The target is the flagellar hook-basal body complex protein FliE from Sulfurihydrogenibium.

Target sequence: MKVEGLNTLPLKIDQETQINSQEKQSFADILKNFIQDVNNDLLTAKQVGQDLAVGKVENIQEAMYLIEKADISFKLLTEIRNKALEAYQEIMRMQV

Starting nanobody, numbered sequentially along its chain: EVQLVESGGGLVQAGGSLRLSCVASGIDLSKYAIAWYRQPPGNERDWVATIINSSTLYADSVKGRFTVSRDNAKNTLYLQMNSLEPEDTATYYCWDYYRKIWGQGTLVTVSS

Computed backbone of the complex, before any changes:
């Protein structure tokens, strides 16, 4: 299926309606899995952090890794949210 | 009921290889951090490797020799152990960070 905006480069994406449906389903699955991964990271860091606070961790290097991984994952999720907000705001500004 | 069951232990010669399995029931291993630990005879439990999502981390003593992996369809955690040394002799356990449960353990003996 060819993009009708194909005659000019800017609109190739629009003719992907069927591809957009498959891409949206795939993107939605990717986003859902990422959010679940971040939740898993945060829950694990919570458990490890509680154990670290009372001196119950079996290995400090592992504990610090799991806590830092969760921090990085949460910051990444926050950046994705911020970029989505910027894109939405730009679209609404252009439409006005 | 939540269970972790390790298997695949046994006697192996130094330099050999062995693959351990940890099968979970009652929990989904793909959703949480899970680790391999080992307890050498008469010693404290020692961390071996951790997998969380797609990320892995290894203790320095096993890095390059051991590989942790997970088969989500079988709800099973694996530990591939290569270039085994006598100091790798231990009971190996899997550990689930969410339910804070240990498996029953599987004994690995590495003879020199």
């Amino acid at each position: 299926m060819k993009v009708e905006g194909l005659n000019t480069l800017p609109l190739k994406i629009d003719q992907e309606t069927q591809i957009n449906s498959q891409e949206k389903q795939s993107f939605a699955d990717i986003l859902k899995n990422f959010i679940q991964d971040v939740n898993n990271d945060l829950l694990t860091a919570k458990q490890v952090g509680q154990d670290l606070a009372v001196g119950k961790v079996e290995n400090i290097q592992e504990a610090m890794y799991l806590i830092e991984k969760a921090d990085i994952s949460f910051k990444l999720l926050t950046e994705i949210r911020n970029k989505a907000l910027e894109a939405y705001q730009e679209i609404m500004r252009m439409q006005v | 009921e939540v269970q972790l069951v390790e298997s695949g232990g046994g006697l192996v010669q130094a330099g050999g290889s062995l693959r351990l399995s940890c099968v979970a029931s009652g929990i989904d291993l793909s959703k949480y951090a899970i680790a391999w630990y080992r307890q050498p005879p008469g010693n404290e439990r020692d961390w071996v490797a951790t997998i969380i999502n797609s990320s892995t981390l290894y203790a320095d003593s096993v890095k390059g020799r051991f590989t942790v992996s997970r088969d989500n369809a079988k709800n099973t955690l694996y530990l591939q152990m290569n270039s085994l040394e006598p100091e790798d002799t231990a009971t190996y356990y899997c550990w689930d960070y969410y339910r804070k449960i240990w498996g029953q353990g599987t004994l690995v003996t590495v003879s020199s």

All structures and binding effects described here, however plausible, are computed predictions and have not been measured.

## Candidate 1: positions 53 and 54

With N53→K and S54→T in the binder's CDR2, predicted affinity falls sharply. The original N53 hydrogen-bonds to the backbone of target D37 and to N40 and D41, whereas binder S54 has no stable partner. Losing the asparagine's network may be the cost, but the candidate cannot be placed reliably on FliE, so its contacts are unknown.

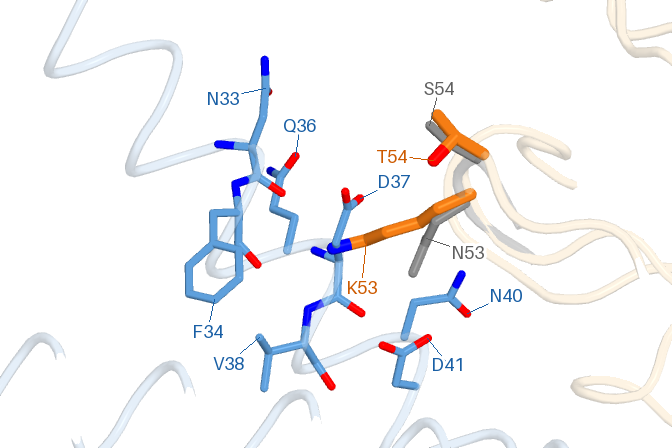
N53→K and S54→T overlaid on the earlier pose near target D37, N40 and D41, with old side chains gray, new ones orange and target residues blue. In every panel, a dashed line is a polar contact in that particular model; the description keeps to bonds found in a majority of the models.

## Candidate 2: positions 52 and 53

Pairing I52→Q with N53→K is predicted to impair binding severely. Binder I52 nestles among target N40, D41, T44, L66 and K69, so these replacements disturb a nonpolar contact and the neighbouring hydrogen bonds at once. No dependable complex emerges to show which matters more.

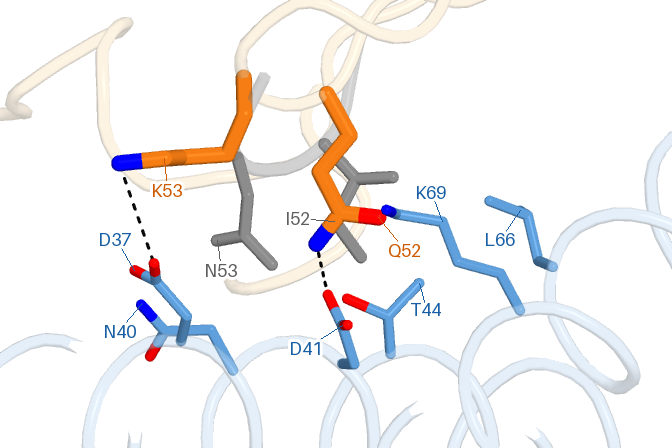
I52→Q and N53→K beside target D37, D41, T44 and L66.

## Candidate 3: positions 52 and 55

The candidate carrying I52→Q and S55→G is expected to be a much weaker binder. It retains N53 but gives up the isoleucine and the serine that rests against target K69. Glycine may also loosen CDR2, although the binding geometry is too uncertain to tell. The starting design remains the best so far.

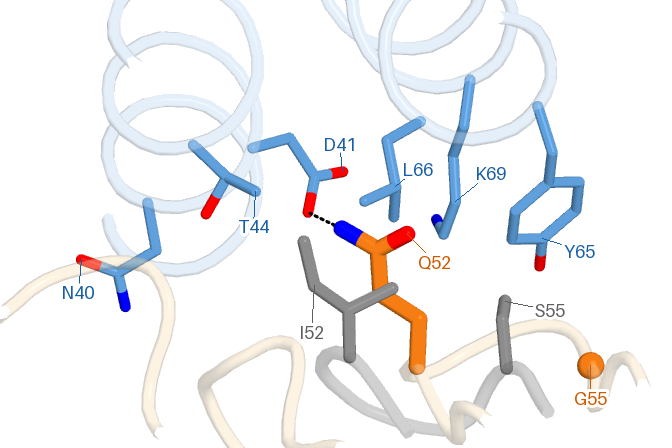
I52→Q and S55→G near target T44, L66 and K69.

## Candidate 4: positions 30 and 97

With S30→N in CDR1 and Y97→R in CDR3, predicted affinity rises. Binder Y97 lies against target T44, V48, E62 and L66 and hydrogen-bonds to E62. Arginine keeps the V48 and L66 contacts and forms a salt bridge with E62, as suits a long hydrocarbon stem ending in a positive charge.

Binder position 30 merely loses a glancing contact with target N40, so R97 is the likelier cause, though it is not tested alone. The gain comes despite losses elsewhere, including the hydrogen bond from binder W47 to target E62. Both replacements are carried forward.

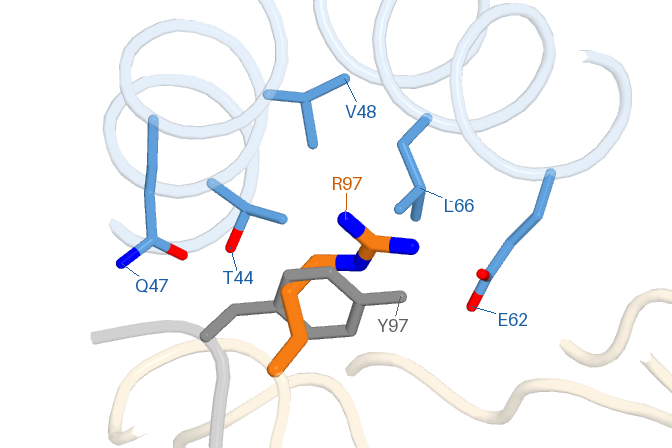
Y97→R among target T44, V48, E62 and L66.

## Candidate 5: positions 53 and 98

Together, N53→M and Y98→E are predicted to be damaging. Methionine cannot reproduce the asparagine's side-chain hydrogen bonds. Binder Y98 has a backbone hydrogen bond with target Q47, and glutamate here brings negative charge toward an already acidic surface. Either could contribute, but the new contacts are unresolved.

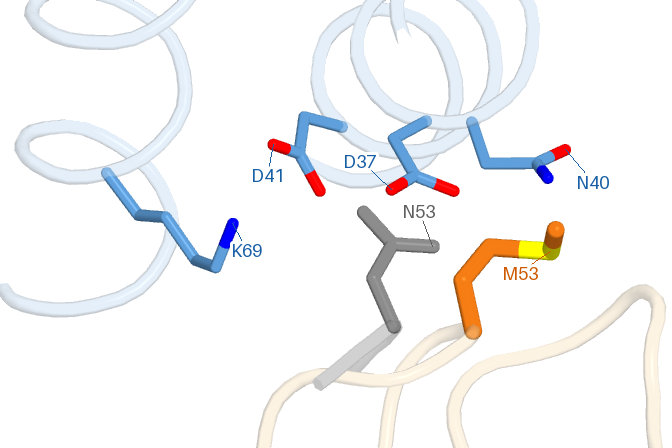
N53→M beside target D37, N40 and D41.

## Candidate 6: positions 31 and 55

Predicted affinity falls steeply after K31→R and S55→I. In the best design so far, K31 only grazes target N40, while S55 meets target K69. A branched isoleucine might crowd the latter site, although there is no trustworthy model of the complex to confirm this.

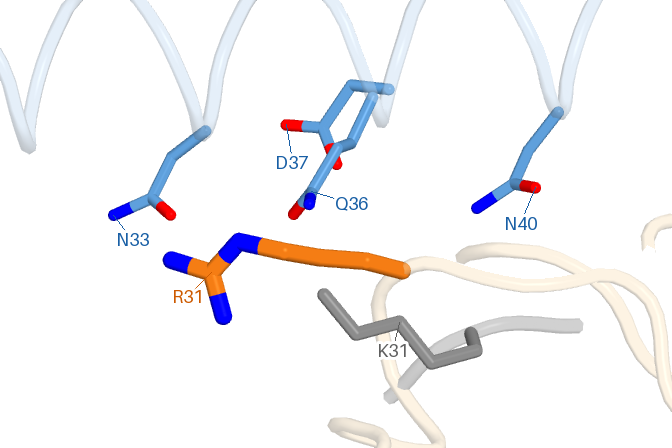
K31→R near target Q36, D37 and N40.

## Candidate 7: positions 53, 54 and 55

The combination of N53→K, S54→T and S55→G is predicted to be tolerated, with essentially no change in binding. K53 trades the asparagine's hydrogen bonds for a salt bridge with target D37. T54 gains hydrogen bonds to target D41 and S73 and a backbone hydrogen bond with K69. Against this, G55 scarcely reaches target K69, and binder I52 loses contact with target T44.

Gains and losses appear to cancel, and the replacements are not kept. The pair from candidate 1 thus seems sensitive to its setting, which now includes G55, N30 and R97.

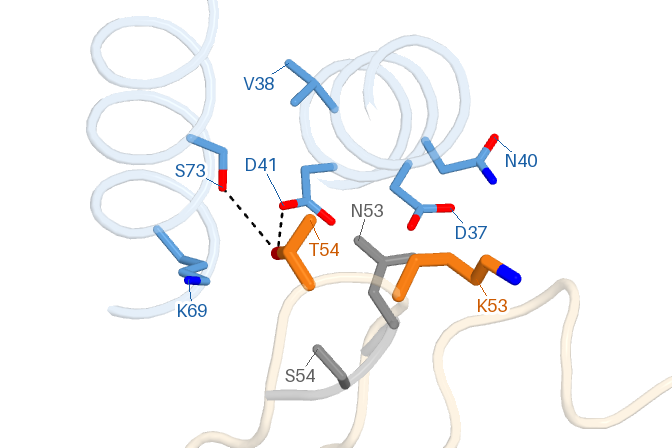
N53→K and S54→T with target D37, D41, K69 and S73.

## Candidate 8: positions 55 and 97

Introducing S55→N and R97→L is predicted to impair binding greatly. Leucine could in principle suit target V48 and L66, but it cannot form the salt bridge with E62. The altered contact between binder position 55 and target K69 may also contribute, and the candidate's placement is uncertain.

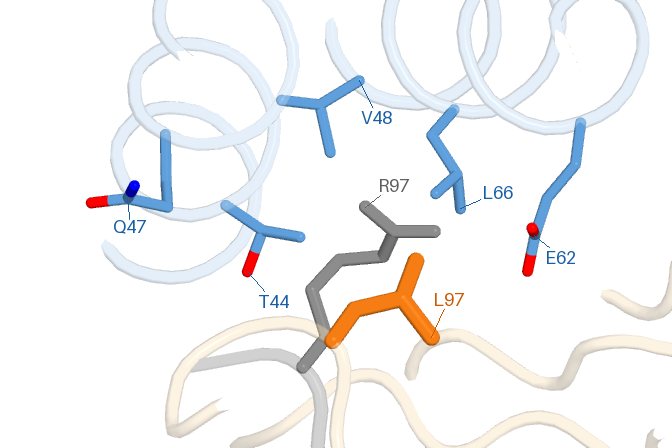
R97→L near target V48, E62 and L66.

## Candidate 9: positions 52 and 97

Combining I52→G with the reversion R97→Y gives what is expected to be a far weaker binder. Glycine removes the side chain lying between target D41, T44, L66 and K69, while tyrosine forfeits the charge pairing with target E62. Weakening both loops together plausibly explains why no convincing binding mode appears.

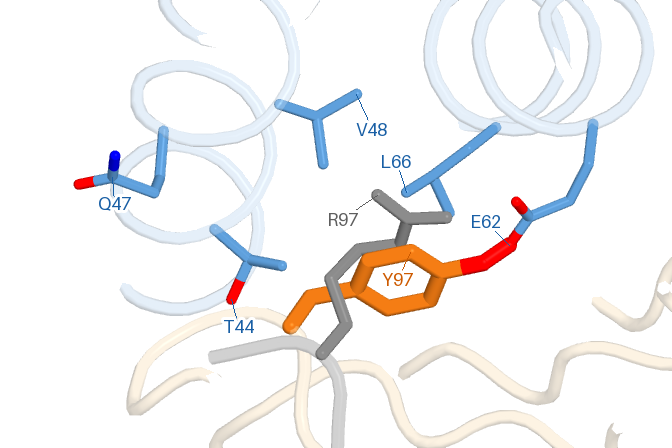
R97→Y beside target T44, V48, E62 and L66.

## Candidate 10: positions 55 and 97

With S55→Q and R97→K, predicted affinity falls a long way. Lysine preserves the charge but lacks arginine's broad, flat hydrogen-bonding group, which may matter at target E62. Equally, glutamine may fit poorly where serine meets target K69. Without a reliable structure, these explanations cannot be separated.

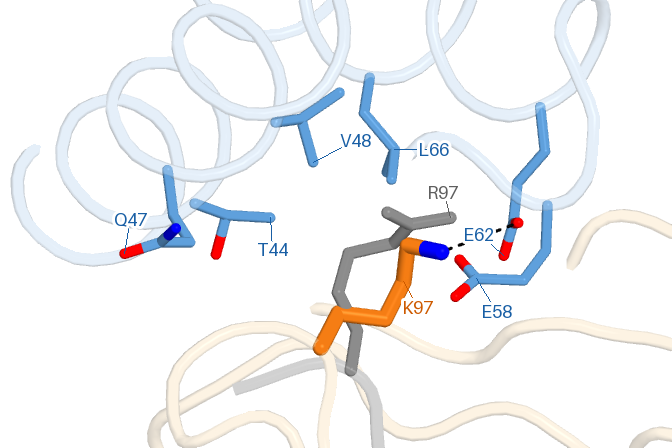
R97→K among target V48, E58, E62 and L66.

## Candidate 11: positions 52, 53 and 54

The replacements I52→Q, N53→K and S54→T are predicted to be highly damaging, and the bound arrangement is undetermined. Compared with candidate 7, this sequence retains S55 and lacks the isoleucine that contacts target D41, L66 and K69. Glutamine may substitute poorly among these particular neighbours. Candidate 4 remains the best design so far.

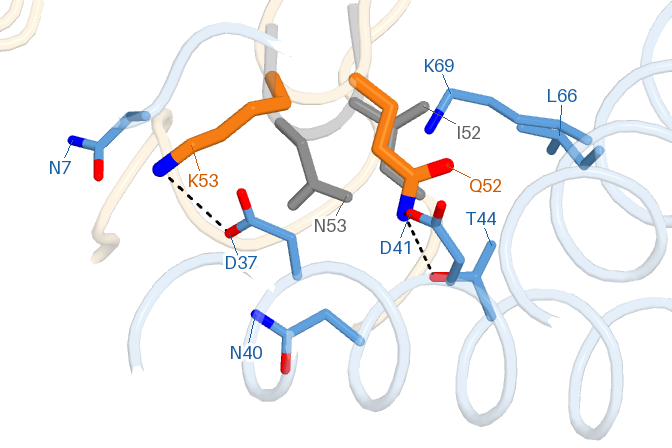
I52→Q and N53→K near target D37, D41, L66 and K69.

## Candidate 12: positions 33, 52 and 55

Making A33→D, I52→Q and S55→G together is predicted to improve binding. Where alanine only brushes target T44, D33 forms a hydrogen bond. Q52 exchanges the isoleucine's broad packing for a hydrogen bond to target K69, from which G55 largely withdraws. Binder Y37, W47 and S54 gain contacts with target E62, Y65 and D37 respectively, while binder N53 loses most of its hold on D37.

Candidate 3 contains the same CDR2 replacements, so their value apparently depends on D33, on the earlier N30 and R97, or on both. All three replacements are carried forward.

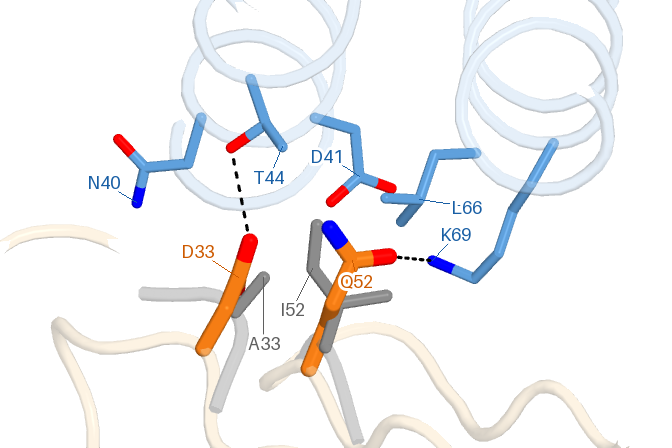
I52→Q and A33→D with target T44, L66 and K69.

## Candidate 13: positions 54 and 97

Predicted affinity falls heavily when S54→Y accompanies R97→Y. Binder S54 now sits against target D37 and hydrogen-bonds to D41 and K69, a geometry that a long aromatic side chain is unlikely to preserve. The salt bridge to target E62 is also removed. What either tyrosine touches cannot be established.

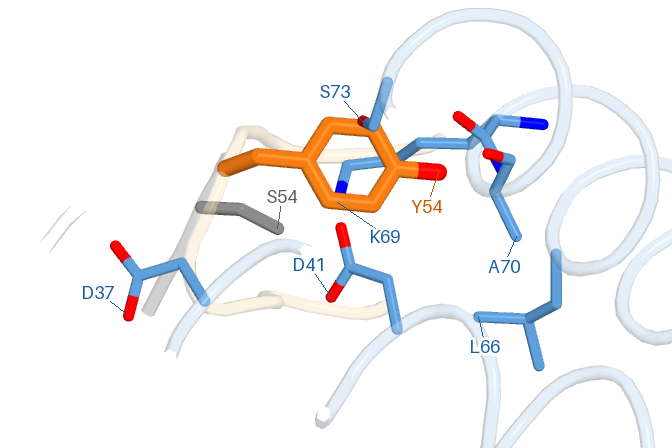
S54→Y overlaid on the earlier pose near target D37, D41, K69 and S73.

## Candidate 14: positions 33, 58 and 97

A design with D33→S, Y58→G and R97→A is expected to be a much weaker binder, and it has no well-defined position on FliE. Alanine cannot pair with target E62, and serine may miss the aspartate's hydrogen bond to target T44. Binder Y58 only skims target Q61 and Y65, though glycine could destabilise the local fold. Every candidate that removes R97 fares badly, but each also carries other replacements.

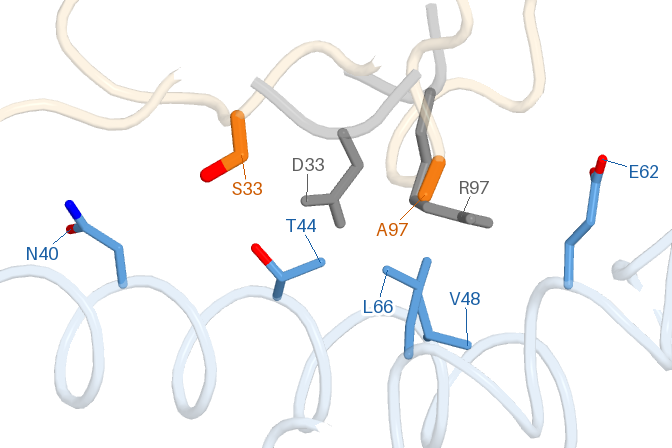
R97→A and D33→S beside target T44, V48 and E62.

## Candidate 15: positions 53 and 58

The pair N53→K and Y58→M is predicted to be advantageous. By now N53 hardly engages target D37, whereas lysine lies against it and forms a salt bridge. Unlike in the earlier attempts, there is no asparagine network to sacrifice, which may explain the different outcome.

M58 makes only marginal contact with target Y65, so lysine is the more evident contributor, although the two are not separated. Binder W47 regains its hydrogen bond to target E62, while binder D33 comes close to that same negative charge, a possible repulsion. Both replacements are kept.

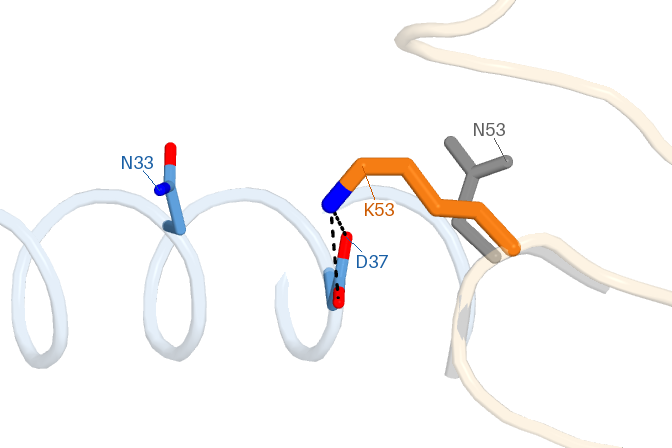
N53→K near target N33 and D37.

## Candidate 16: positions 30 and 98

Predicted affinity is about unchanged by N30→T and Y98→A. Binder position 30 stays at the fringe of target N40. Alanine loses the tyrosine's hydrogen bond to target T44, but the close approach of binder D33 to target E62 also disappears, perhaps in compensation. Neither replacement is retained.

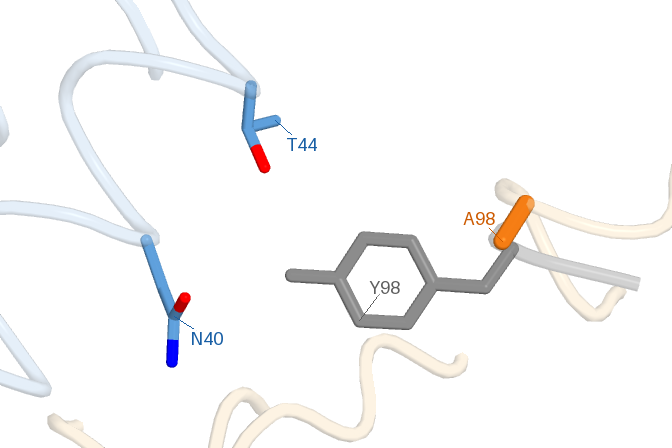
Y98→A beside target N40 and T44.

## Candidate 17: positions 53 and 54

Applying K53→R and S54→W is predicted to impair binding. Arginine maintains the salt bridge with target D37 and adds a hydrogen bond to the backbone of target N33. Tryptophan reaches target F34, D37 and L76, hydrogen-bonds to S73 and has a backbone hydrogen bond with K69.

However, the serine's bond to target D41 is lost, as is the packing of binder Y37 against target E62. These losses may outweigh the added surface, but the contacts do not clearly explain the result.

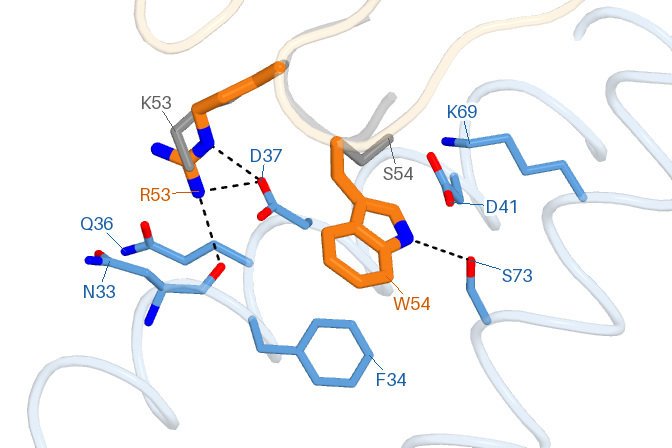
S54→W and K53→R among target N33, F34, D37, D41 and S73.

## Candidate 18: positions 50 and 95

Finally, T50→R and W95→K are predicted to be severely damaging. Binder T50 hydrogen-bonds to target E62, and W95 rests against target E58. Positive charges might seem suited to these acidic partners, yet arginine may be too large for the threonine's space, and lysine lacks the tryptophan's broad face. No credible complex is available to test either inference.

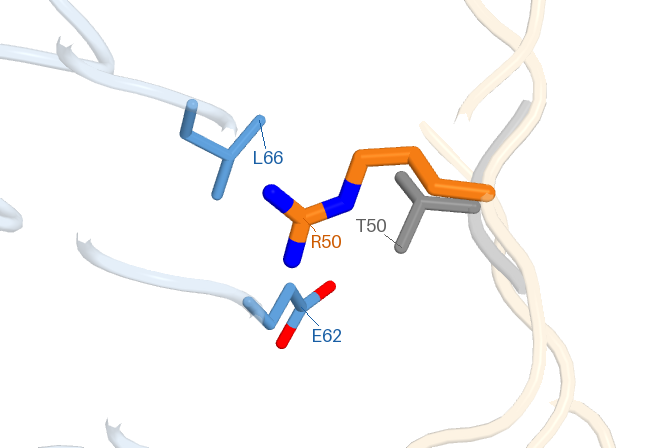
T50→R overlaid on the earlier pose beside target E62 and L66.

## The resulting design and what FliE favours

The best design overall is candidate 15, which carries S30→N, A33→D, I52→Q, N53→K, S55→G, Y58→M and Y97→R. It is expected to be a far stronger binder than the starting nanobody, and its interface is modelled with confidence.

Final sequence: EVQLVESGGGLVQAGGSLRLSCVASGIDLNKYDIAWYRQPPGNERDWVATIQKSGTLMADSVKGRFTVSRDNAKNTLYLQMNSLEPEDTATYYCWDRYRKIWGQGTLVTVSS

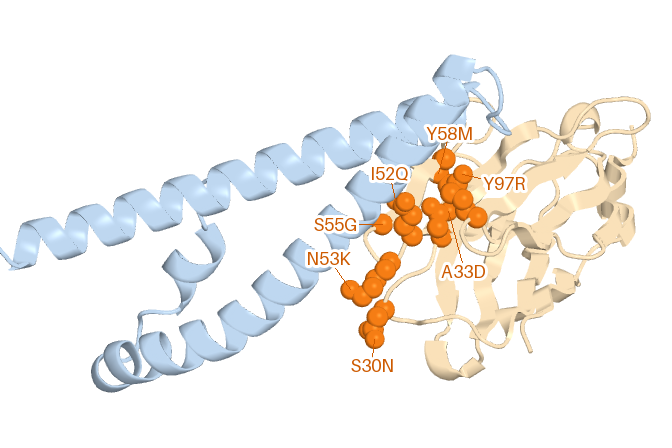
The whole final complex, with the target pale blue, the binder pale orange and side chains that differ from the start as orange spheres.

The predictions favour positive charge at particular binder sites: arginine at 97 for target E62 and, once the surrounding loop accommodates it, lysine at 53 for target D37. Polar side chains complete this network, with binder T50 bonding to target E62, S54 to D41 and K69, and Q52 to K69. Glutamine at 52 is favoured only in the company of D33, G55 and the earlier replacements.

The modelled interface also rests on aromatic and nonpolar residues. Binder Y37, W47 and W95 cover the target stretch from E58 to Y65, and binder L57 meets target Y65, L66 and K69, while binder D60 adds hydrogen bonds to target Q61 and Y65. Binder positions 30 and 98 appear more permissive.

The predictions disfavour designs that give up R97, put bulky residues at 54 or 55, or install long cationic side chains at 50 and 95 together. Because every replacement is tested in combination, these preferences are best read as applying to groups of residues in their setting.